# Fitting an antibody to a charged surface of YitI

How does an antibody grip a surface whose charged and polar groups are already comfortable in water? Each group it buries needs a new partner to make up for the water lost. That is the problem posed by this site on YitI, an uncharacterized N-acetyltransferase from Bacillus subtilis. All structures and binding effects here are computed, not measured.

Target sequence: MLEVKTISVEDTYEIRHRILRPHQSIEQCKYKEDHAEGSFHLGVFYDGTLISIASFSPQSQPLLTEASAYRLRGMATLEGYRDQKAGSTLIKHAEHKLAESGVQAVWCNARHHVKGYYAKLGWKELGEPFDIPGIGNHIVMYKTLRTSR

Starting antibody variable domains: VH: EVQLQESGPSLVKPSQTLSLTCSVTGDSITRDSWSWIRKFPGNKLEYMGYIVYDGGTIYHPSLKSRISITRDTSKNQYYLQLNSVTTEDTATYYCASAYLYVWGAGTTVTVSS VL: DIVLTQSPATLSVTPGDSVSLSCRASQSVDNFLHWYQQKSHESPRLLIKYAKKLYSGIPSRFSGSGSGTDFTLSINSVETEDFGMYFCQQSYSNTPTFGGGTKLEIK

The predicted pose of the binder on its target:
């Protein structure tokens, strides 16, 4: 079964490398925000095997008006496990955790061809599509978070 | 539990091609990246290269002109081919997961006339 | 290539001693430095990933420290099964390299 757990940043490097940047050196899979205060990293485990990761860091987005926002980065799921809903399970867990902490929004730079994935999770487009050199066309996706009090 | 086992010749003549097979059990080879490492006499280890989950390869620059790493997903095997060998290619050859968590038992290959 | 220099080449100790093995990189590898043990007639076994992370199933007497260019593997109270070769390995570059090894042997 799927379990979502907080993981160390080192636990993300190999899946980031293997899935997101397989032809670059693994050191290029470090993000500047990985160790920022308030940052956390989530992993989804299928029967004890880490199969999906994402990282969350406090970071404002110029087009968002919310005072407290987190950026989702490094969303990746191992190839043979994409039918398990690991990514959506991870994101829903993160939305709940962030909302309980009083965070008002979460956002990411989504690859344009996967924006429908985030839309099904209730995330919305923000701004115009843009290109990230060497990576491709993107769109900001975001979700406003509500605390249950 | 993932297990790896090397197979192939123990003796190869100079100028020939060294061909080794790694048989993987306990997981599909399409779910990871896989490497070849060799250990020379005198305990020097060399990371030769690896094949990534999408079938692409990364090779050590000193071997790039002679090395080929391929796979057969239907057999759950991946392969090393090293062309134009010399006595300096005499080593114990290991297959391993690309991030070196799991290693095969190793197979010793002697290159000699 | 990034050169990893291990010292000493050989370390002779009595079981129960505590030891430190050094690995020095020719340039910074951040924390992309890993440690392996290889006993006679065995394949290498992972001990520590990313300088300090003890791998699952490895005894807690093993620990790692360092970052950048200078790294240490420590064994607190060496046991008889610990004798063998120890290698460091960097994964910072696309051409991973290994150190020359330290032989830990019984005095």
């Amino acid at each position: 079964m799927l379990e979502v757990k907080t993981i160390s940043v080192e636990d993300t490097y190999e899946i980031r490398h293997r899935i997101l940047r397989p032809h670059q050196s693994i050191e290029q899979c470090k993000y500047k925000e990985d160790h920022a205060e308030g940052s956390f990293h989530l992993g989804v485990f299928y029967d004890g095997t880490l199969i999906s990761i994402a990282s969350f860091s406090p970071q404002s987005q110029p087009l968002l008006t919310e005072a407290s926002a987190y950026r989702l980065r490094g969303m990746a799921t191992l190839e043979g496990y994409r039918d398990q809903k690991a990514g959506s399970t991870l994101i829903k867990h993160a939305e709940h955790k962030l909302a309980e902490s009083g965070v008002q929004a979460v956002w990411c730079n989504a690859r344009h061809h996967v924006k429908g994935y985030y839309a099904k999770l209730g995330w919305k487009e923000l701004g115009e599509p843009f290109d990230i050199p060497g990576i491709g066309n993107h769109i900001v996706m975001y979700k406003t978070l509500r605390t249950s009090r | 539990e993932v297990q790896l086992q090397e197979s192939g010749p123990s003796l190869v003549k100079p100028s020939q091609t060294l061909s080794l097979t790694c048989s993987v059990t306990g997981d599909s080879i399409t779910r990871d990246s896989w490497s070849w490492i060799r250990k020379f006499p005198g305990n020097k280890l060399e990371y030769m290269g690896y094949i990534v989950y999408d079938g692409g390869t990364i090779y050590h620059p000193s071997l790039k002109s002679r090395i080929s790493i391929t796979r057969d997903t239907s057999k759950n095997q991946y392969y090393l081919q090293l062309n134009s060998v010399t006595t300096e290619d005499t080593a114990t050859y290991y297959c391993a997961s690309a991030y070196l968590y799991v290693w095969g038992a190793g197979t010793t290959v002697t290159v000699s006339s | 290539d990034i050169v990893l220099t291990q010292s000493p080449a050989t370390l002779s100790v009595t079981p129960g001693d505590s030891v430190s093995l050094s690995c020095r990189a020719s340039q910074s590898v951040d924390n992309f430095l890993h440690w392996y043990q290889q006993k006679s007639h065995e394949s290498p076994r992972l001990l520590i990933k990313y300088a300090k992370k003890l791998y699952s199933g490895i005894p807690s007497r093993f620990s790692g420290s360092g970052s950048g260019t200078d790294f240490t593997l420590s064994i607190n109270s060496v046991e008889t099964e610990d004798f063998g070769m120890y290698f460091c390995q960097q994964s910072y570059s696309n051409t991973p390299t290994f150190g020359g090894g330290t032989k830990l042997e019984i005095k």

Numbering runs sequentially along each chain. Antibody residues are marked heavy or light, and unmarked residues are the target's. Each step is built on and compared with the current lead, initially the starting design.

## The heavy loops and their neighbours

What does heavy Tyr99Gln do?

Prediction: The effect is large and negative. In the third heavy loop, the tyrosine lies against Glu14, His17 and Ile26 and hydrogen-bonds to His17. Glutamine can form hydrogen bonds but probably cannot replace the broad ring, and this variant has no reliable binding pose.

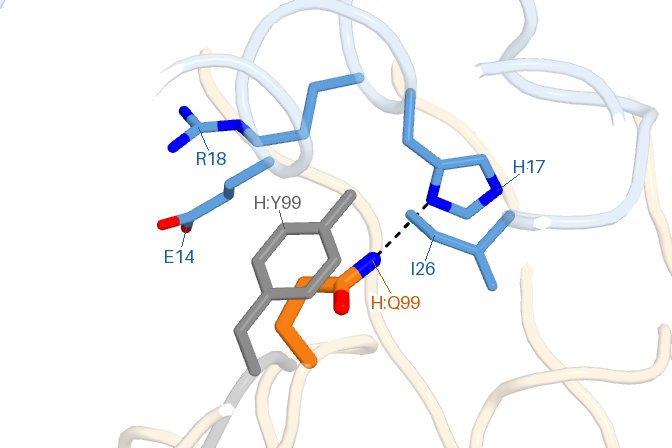
Heavy Tyr99Gln, with the old side chain gray, the new one orange, and target Glu14, His17, Arg18 and Ile26 blue. Each close-up shows one of several predicted models, with close polar atoms joined by dashes; the description keeps to bonds found in a majority of the models.

What about heavy Tyr53Asp, heavy Tyr99Pro and light Asn94Pro together?

Prediction: A much weaker binder is expected. Heavy Tyr53 normally rests on Arg18, Ile19 and Glu79, and light Asn94 on Ser25. With heavy Tyr99 also gone and the new pose uncertain, the blame cannot be divided.

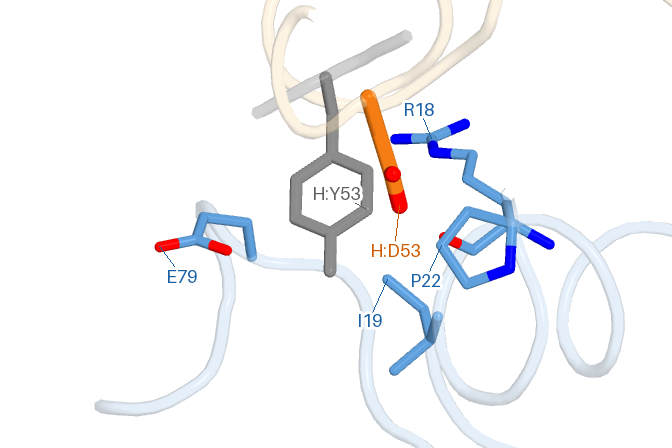
Heavy Tyr53Asp, overlaid on the earlier pose, near target Arg18, Ile19, Pro22 and Glu79.

How do heavy Tyr50Val and heavy Asp54Asn fare?

Prediction: Computed affinity is about unchanged, so the current lead stays. Valine gives up faint contacts with His17 and Pro22, while asparagine, like the aspartate, only brushes the loop around His23.

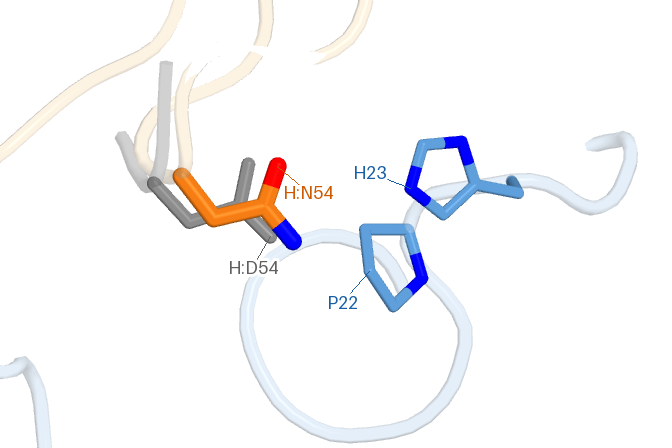
Heavy Asp54Asn beside target Pro22 and His23.

What if heavy Tyr101Ser accompanies light Tyr92Arg?

Prediction: Modelled affinity decreases sharply. Arginine keeps the contact with Glu27 and adds a salt bridge, but serine loses both the packing and the hydrogen bond at Glu14. That loss plausibly dominates.

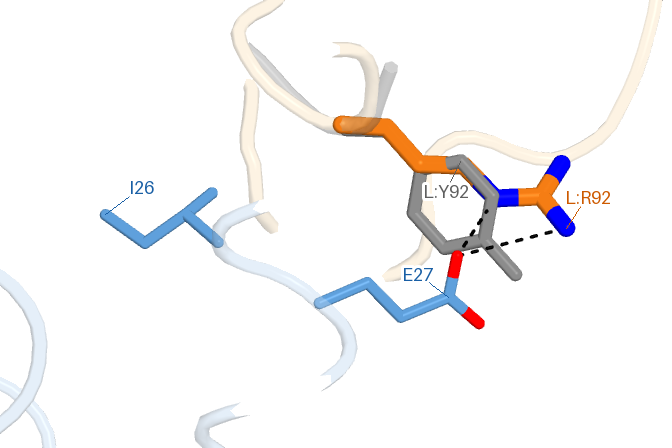
Light Tyr92Arg with target Ile26 and Glu27.

What follows from heavy Asp32Leu and light Asn94Leu?

Prediction: The effect is negative. Arg18 loses its salt bridge to heavy Asp32 and its hydrogen bond to the backbone of heavy Arg31, while the light-chain contact moves from Ser25 to Gln24. Leucine's nonpolar surface seems poor compensation.

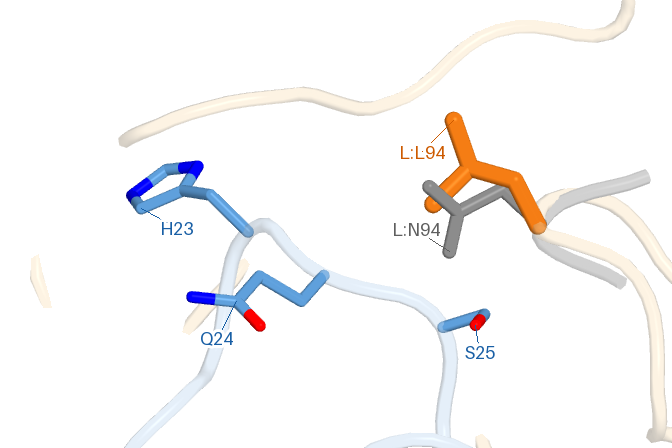
Light Asn94Leu near target His23, Gln24 and Ser25.

How about heavy Asp54Asn, heavy Tyr99Arg and light Ser93Gln?

Prediction: This should be a far weaker binder. The aspartate and serine only graze the target, so suspicion falls on losing the tyrosine, though no dependable pose shows what the replacements do.

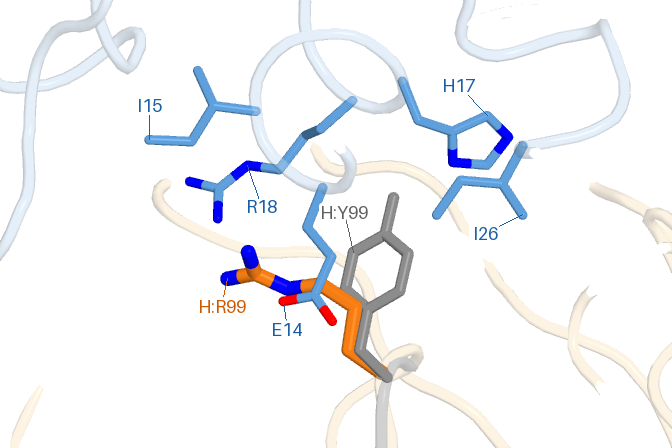
Heavy Tyr99Arg, overlaid on the earlier pose, among target Glu14, His17, Arg18 and Ile26.

What happens with heavy Ala98Arg alone?

Prediction: Computed affinity increases, and this becomes the current lead. Alanine makes no lasting contact, whereas arginine hydrogen-bonds to His17 and the backbone of Pro22. Its length apparently carries hydrogen-bond donors to partners that alanine cannot reach.

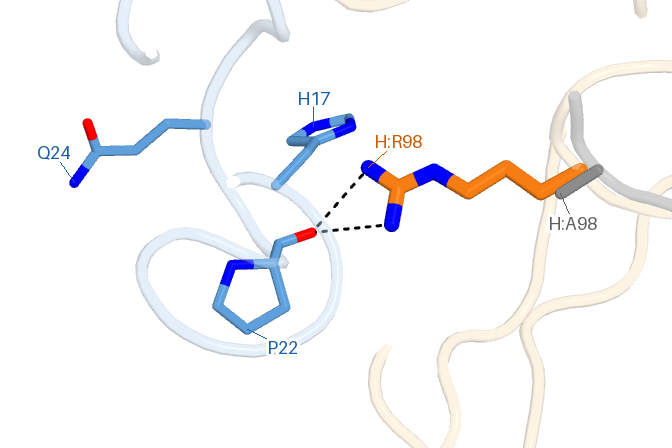
Heavy Ala98Arg with target His17, Pro22 and Gln24.

## The light chain and the acidic patches

What do light Tyr50Leu, light Ser91Tyr and light Asn94Gln do together?

Prediction: A weaker binder is expected. Leucine still touches Glu10 but gives up Tyr13 and Glu14, including the hydrogen bond to the latter. The new tyrosine meets Ile26, and glutamine bonds to the backbone of His23 instead of Ser25. These contacts do not seem to cover the losses.

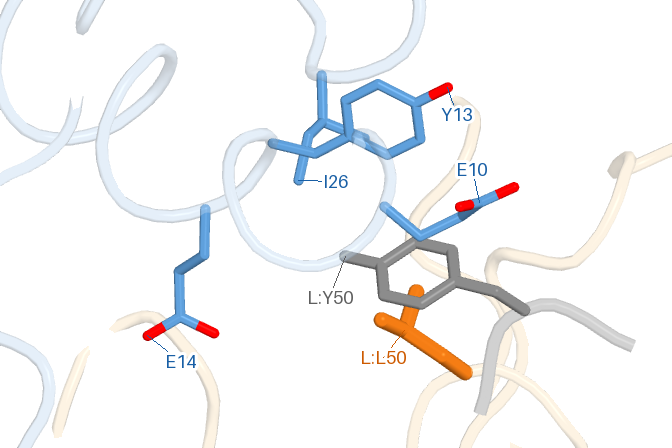
Light Tyr50Leu facing target Glu10, Tyr13, Glu14 and Ile26.

And heavy Tyr99Met with light Ser91Ala?

Prediction: The effect is strongly negative. The serine scarcely reaches Ile26, so the likelier cause is that methionine supplies neither tyrosine's ring nor its hydroxyl. The variant cannot be placed on the target with confidence.

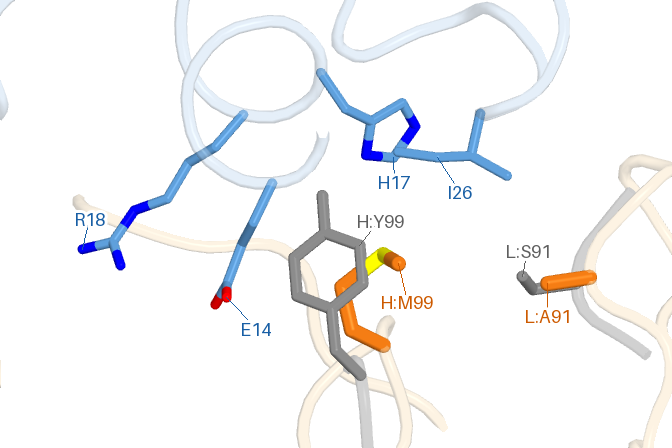
Heavy Tyr99Met and light Ser91Ala with target Glu14, His17, Arg18 and Ile26.

What comes of pairing heavy Tyr50Val with light Lys53Arg?

Prediction: A stronger binder is expected, and both replacements join the current lead. Arginine preserves lysine's salt bridge to Asp11, and the new valine makes no steady contact. Elsewhere, heavy Val52 settles against Pro22 and His23 and heavy Tyr53 bonds to the Ile19 backbone, while the light chain loses contacts with Glu10 and a salt bridge to Glu14. A shifted fit may explain the gain, but neither replacement can claim it alone.

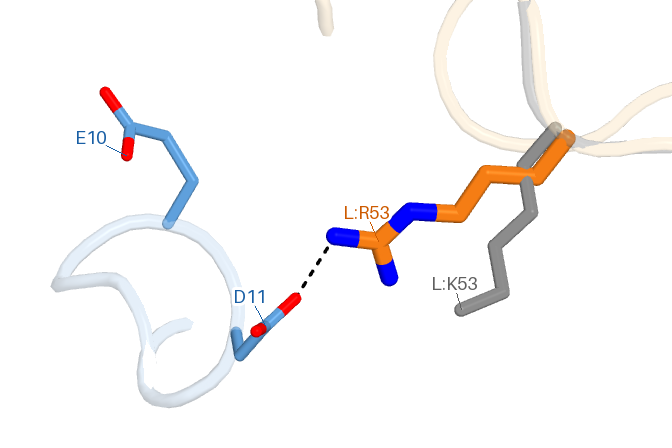
Light Lys53Arg near target Glu10 and Asp11, with the old binder overlaid on the new pose.

How do heavy Asp32Asn, light Tyr92Arg and light Pro96Tyr combine?

Prediction: The effect is positive, and all three are carried forward. Asparagine surrenders the salt bridge to Arg18, while arginine forms one with Glu27. Light position 96 makes no steady contact before or after, but nearby light Asn94 gains hydrogen bonds to His17 and the Gln24 backbone. Since the arginine is tolerated here, heavy Tyr101Ser looks more likely to be the cause of their earlier joint decline.

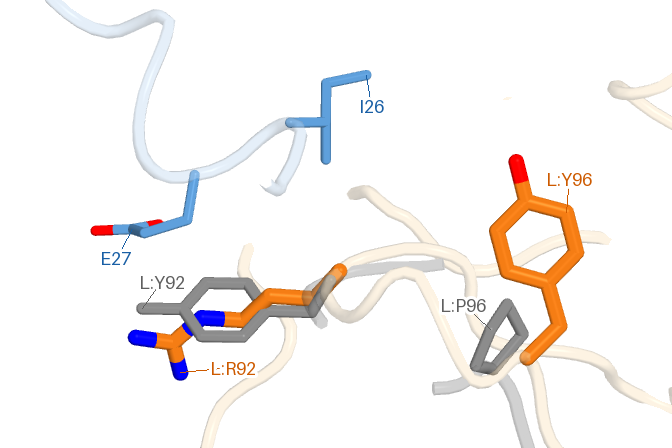
Light Tyr92Arg and light Pro96Tyr with target Ile26 and Glu27.

## Around the helix and the His23 loop

What do heavy Arg31Lys, heavy Asp54Leu and light Phe32Tyr bring?

Prediction: Modelled affinity decreases greatly. Lysine retains arginine's contacts. However, leucine loses the hydrogen bond and packing that heavy Asp54 now has with His23, and the new tyrosine keeps Ile26 and Lys30 but loses Tyr13. Either loss could matter.

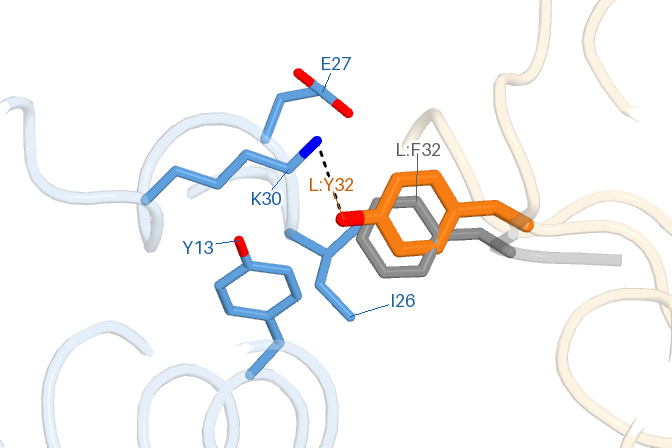
Light Phe32Tyr among target Tyr13, Ile26, Glu27 and Lys30.

What about heavy Tyr99Leu, light Tyr50Arg and light Ser91Val?

Prediction: A much weaker binder is expected, with no trustworthy pose. This step removes two rings that flank Glu14, along with their hydrogen bonds to Glu14, His17 and the Arg18 backbone. That probably matters more than changing the marginal serine.

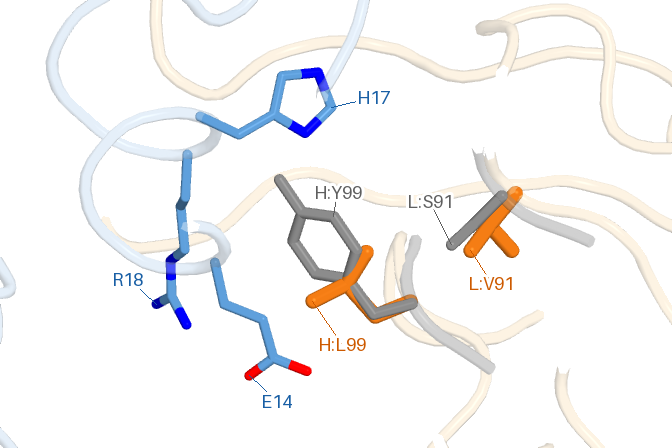
Heavy Tyr99Leu and light Ser91Val with target Glu14, His17 and Arg18.

Where do heavy Ile58Ser and light Arg53Tyr take the design?

Prediction: Computed affinity decreases. Tyrosine exchanges the Asp11 salt bridge for packing against Glu10. Serine drops faint contacts with Pro22 and His23, and its heavy-chain neighbours lose some packing there too. Both replacements may contribute.

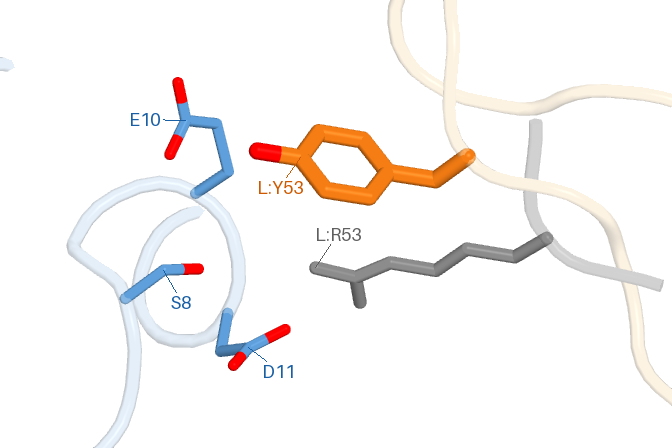
Light Arg53Tyr beside target Ser8, Glu10 and Asp11.

What happens with heavy Asp54Ser and heavy Tyr99Phe?

Prediction: The effect is large and negative. Phenylalanine keeps the ring but lacks the hydroxyl, which hints that tyrosine's hydrogen bonds matter. Yet the aspartate that bonds to His23 changes too, and the pose is too uncertain to settle the cause.

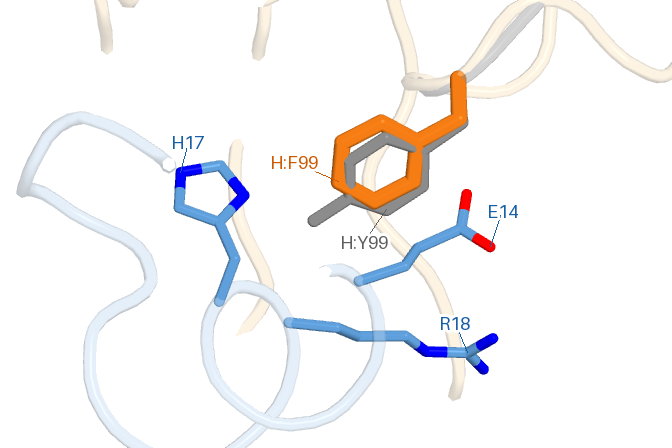
Heavy Tyr99Phe, overlaid on the earlier pose, against target Glu14, His17 and Arg18.

How do light Asp30Gly, light Phe32Met and light Tyr50Trp fare?

Prediction: This is expected to be a weaker binder. Glycine loses the salt bridge to Lys30, and methionine trades Tyr13 for Glu27. Tryptophan spreads across Glu10, Tyr13, Glu14 and Ile26 but makes no hydrogen bond to Glu14. Broader packing apparently fails to repay the lost polar pairings.

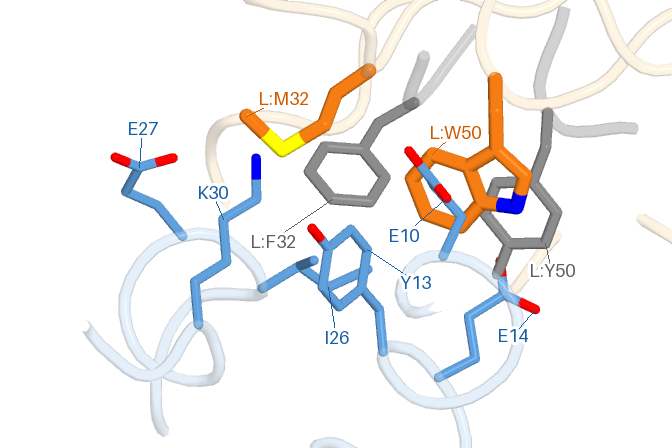
Light Phe32Met and light Tyr50Trp with target Glu10, Tyr13, Glu14, Ile26, Glu27 and Lys30.

What does the charge reversal heavy Asp54Arg do?

Prediction: Modelled affinity decreases. The hydrogen bond and packing with His23 disappear, and the new positive charge sits near Arg82, where repulsion may add to the cost.

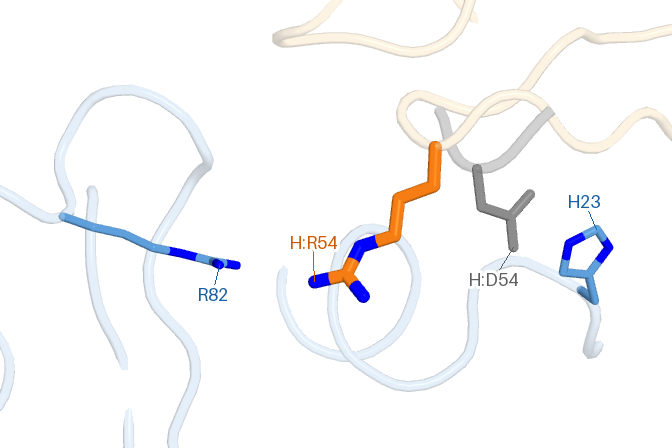
Heavy Asp54Arg with target His23 and Arg82.

## The whole interface

The best design carries heavy Asp32Asn, Tyr50Val and Ala98Arg, with light Lys53Arg, Tyr92Arg and Pro96Tyr. Its interface is modelled with confidence, and it is expected to be a far stronger binder than the starting design.

Final sequence: VH: EVQLQESGPSLVKPSQTLSLTCSVTGDSITRNSWSWIRKFPGNKLEYMGVIVYDGGTIYHPSLKSRISITRDTSKNQYYLQLNSVTTEDTATYYCASRYLYVWGAGTTVTVSS VL: DIVLTQSPATLSVTPGDSVSLSCRASQSVDNFLHWYQQKSHESPRLLIKYAKRLYSGIPSRFSGSGSGTDFTLSINSVETEDFGMYFCQQSRSNTYTFGGGTKLEIK

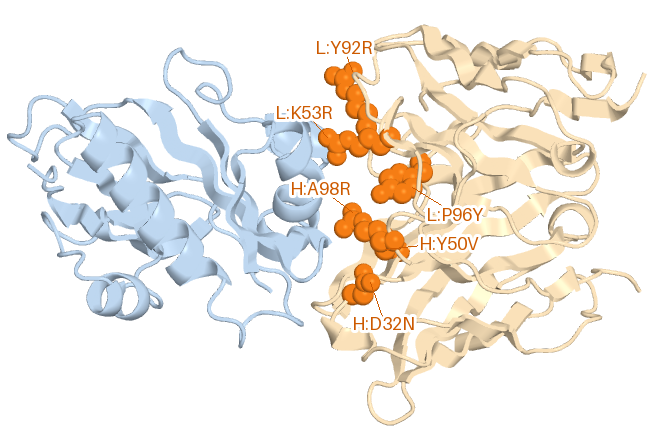
The final complex, with the target pale blue, the binder pale orange, and side chains that differ from the start as orange spheres.

What, then, does this target want? Above all, the predictions favor tyrosine at heavy 99, offering a ring and a hydroxyl to the helix bearing Glu14, His17 and Arg18. Every variant lacking it is expected to bind far more weakly, although only glutamine is tested alone. Single replacements also support a long hydrogen-bond donor, arginine, at heavy 98, and aspartate over arginine at heavy 54 beside His23.

Less directly, the combined steps favor tyrosines at heavy 101 and light 50 to bond with Glu14, and phenylalanine at light 32 against Tyr13 and Ile26. Around these belong complementary charges: light Arg53 for Asp11, light Arg92 for Glu27, and light Asp30 for Lys30. The predictions argue against removing these rings, placing positive charge near Arg82, or giving up hydrogen bonds and salt bridges for nonpolar contact alone.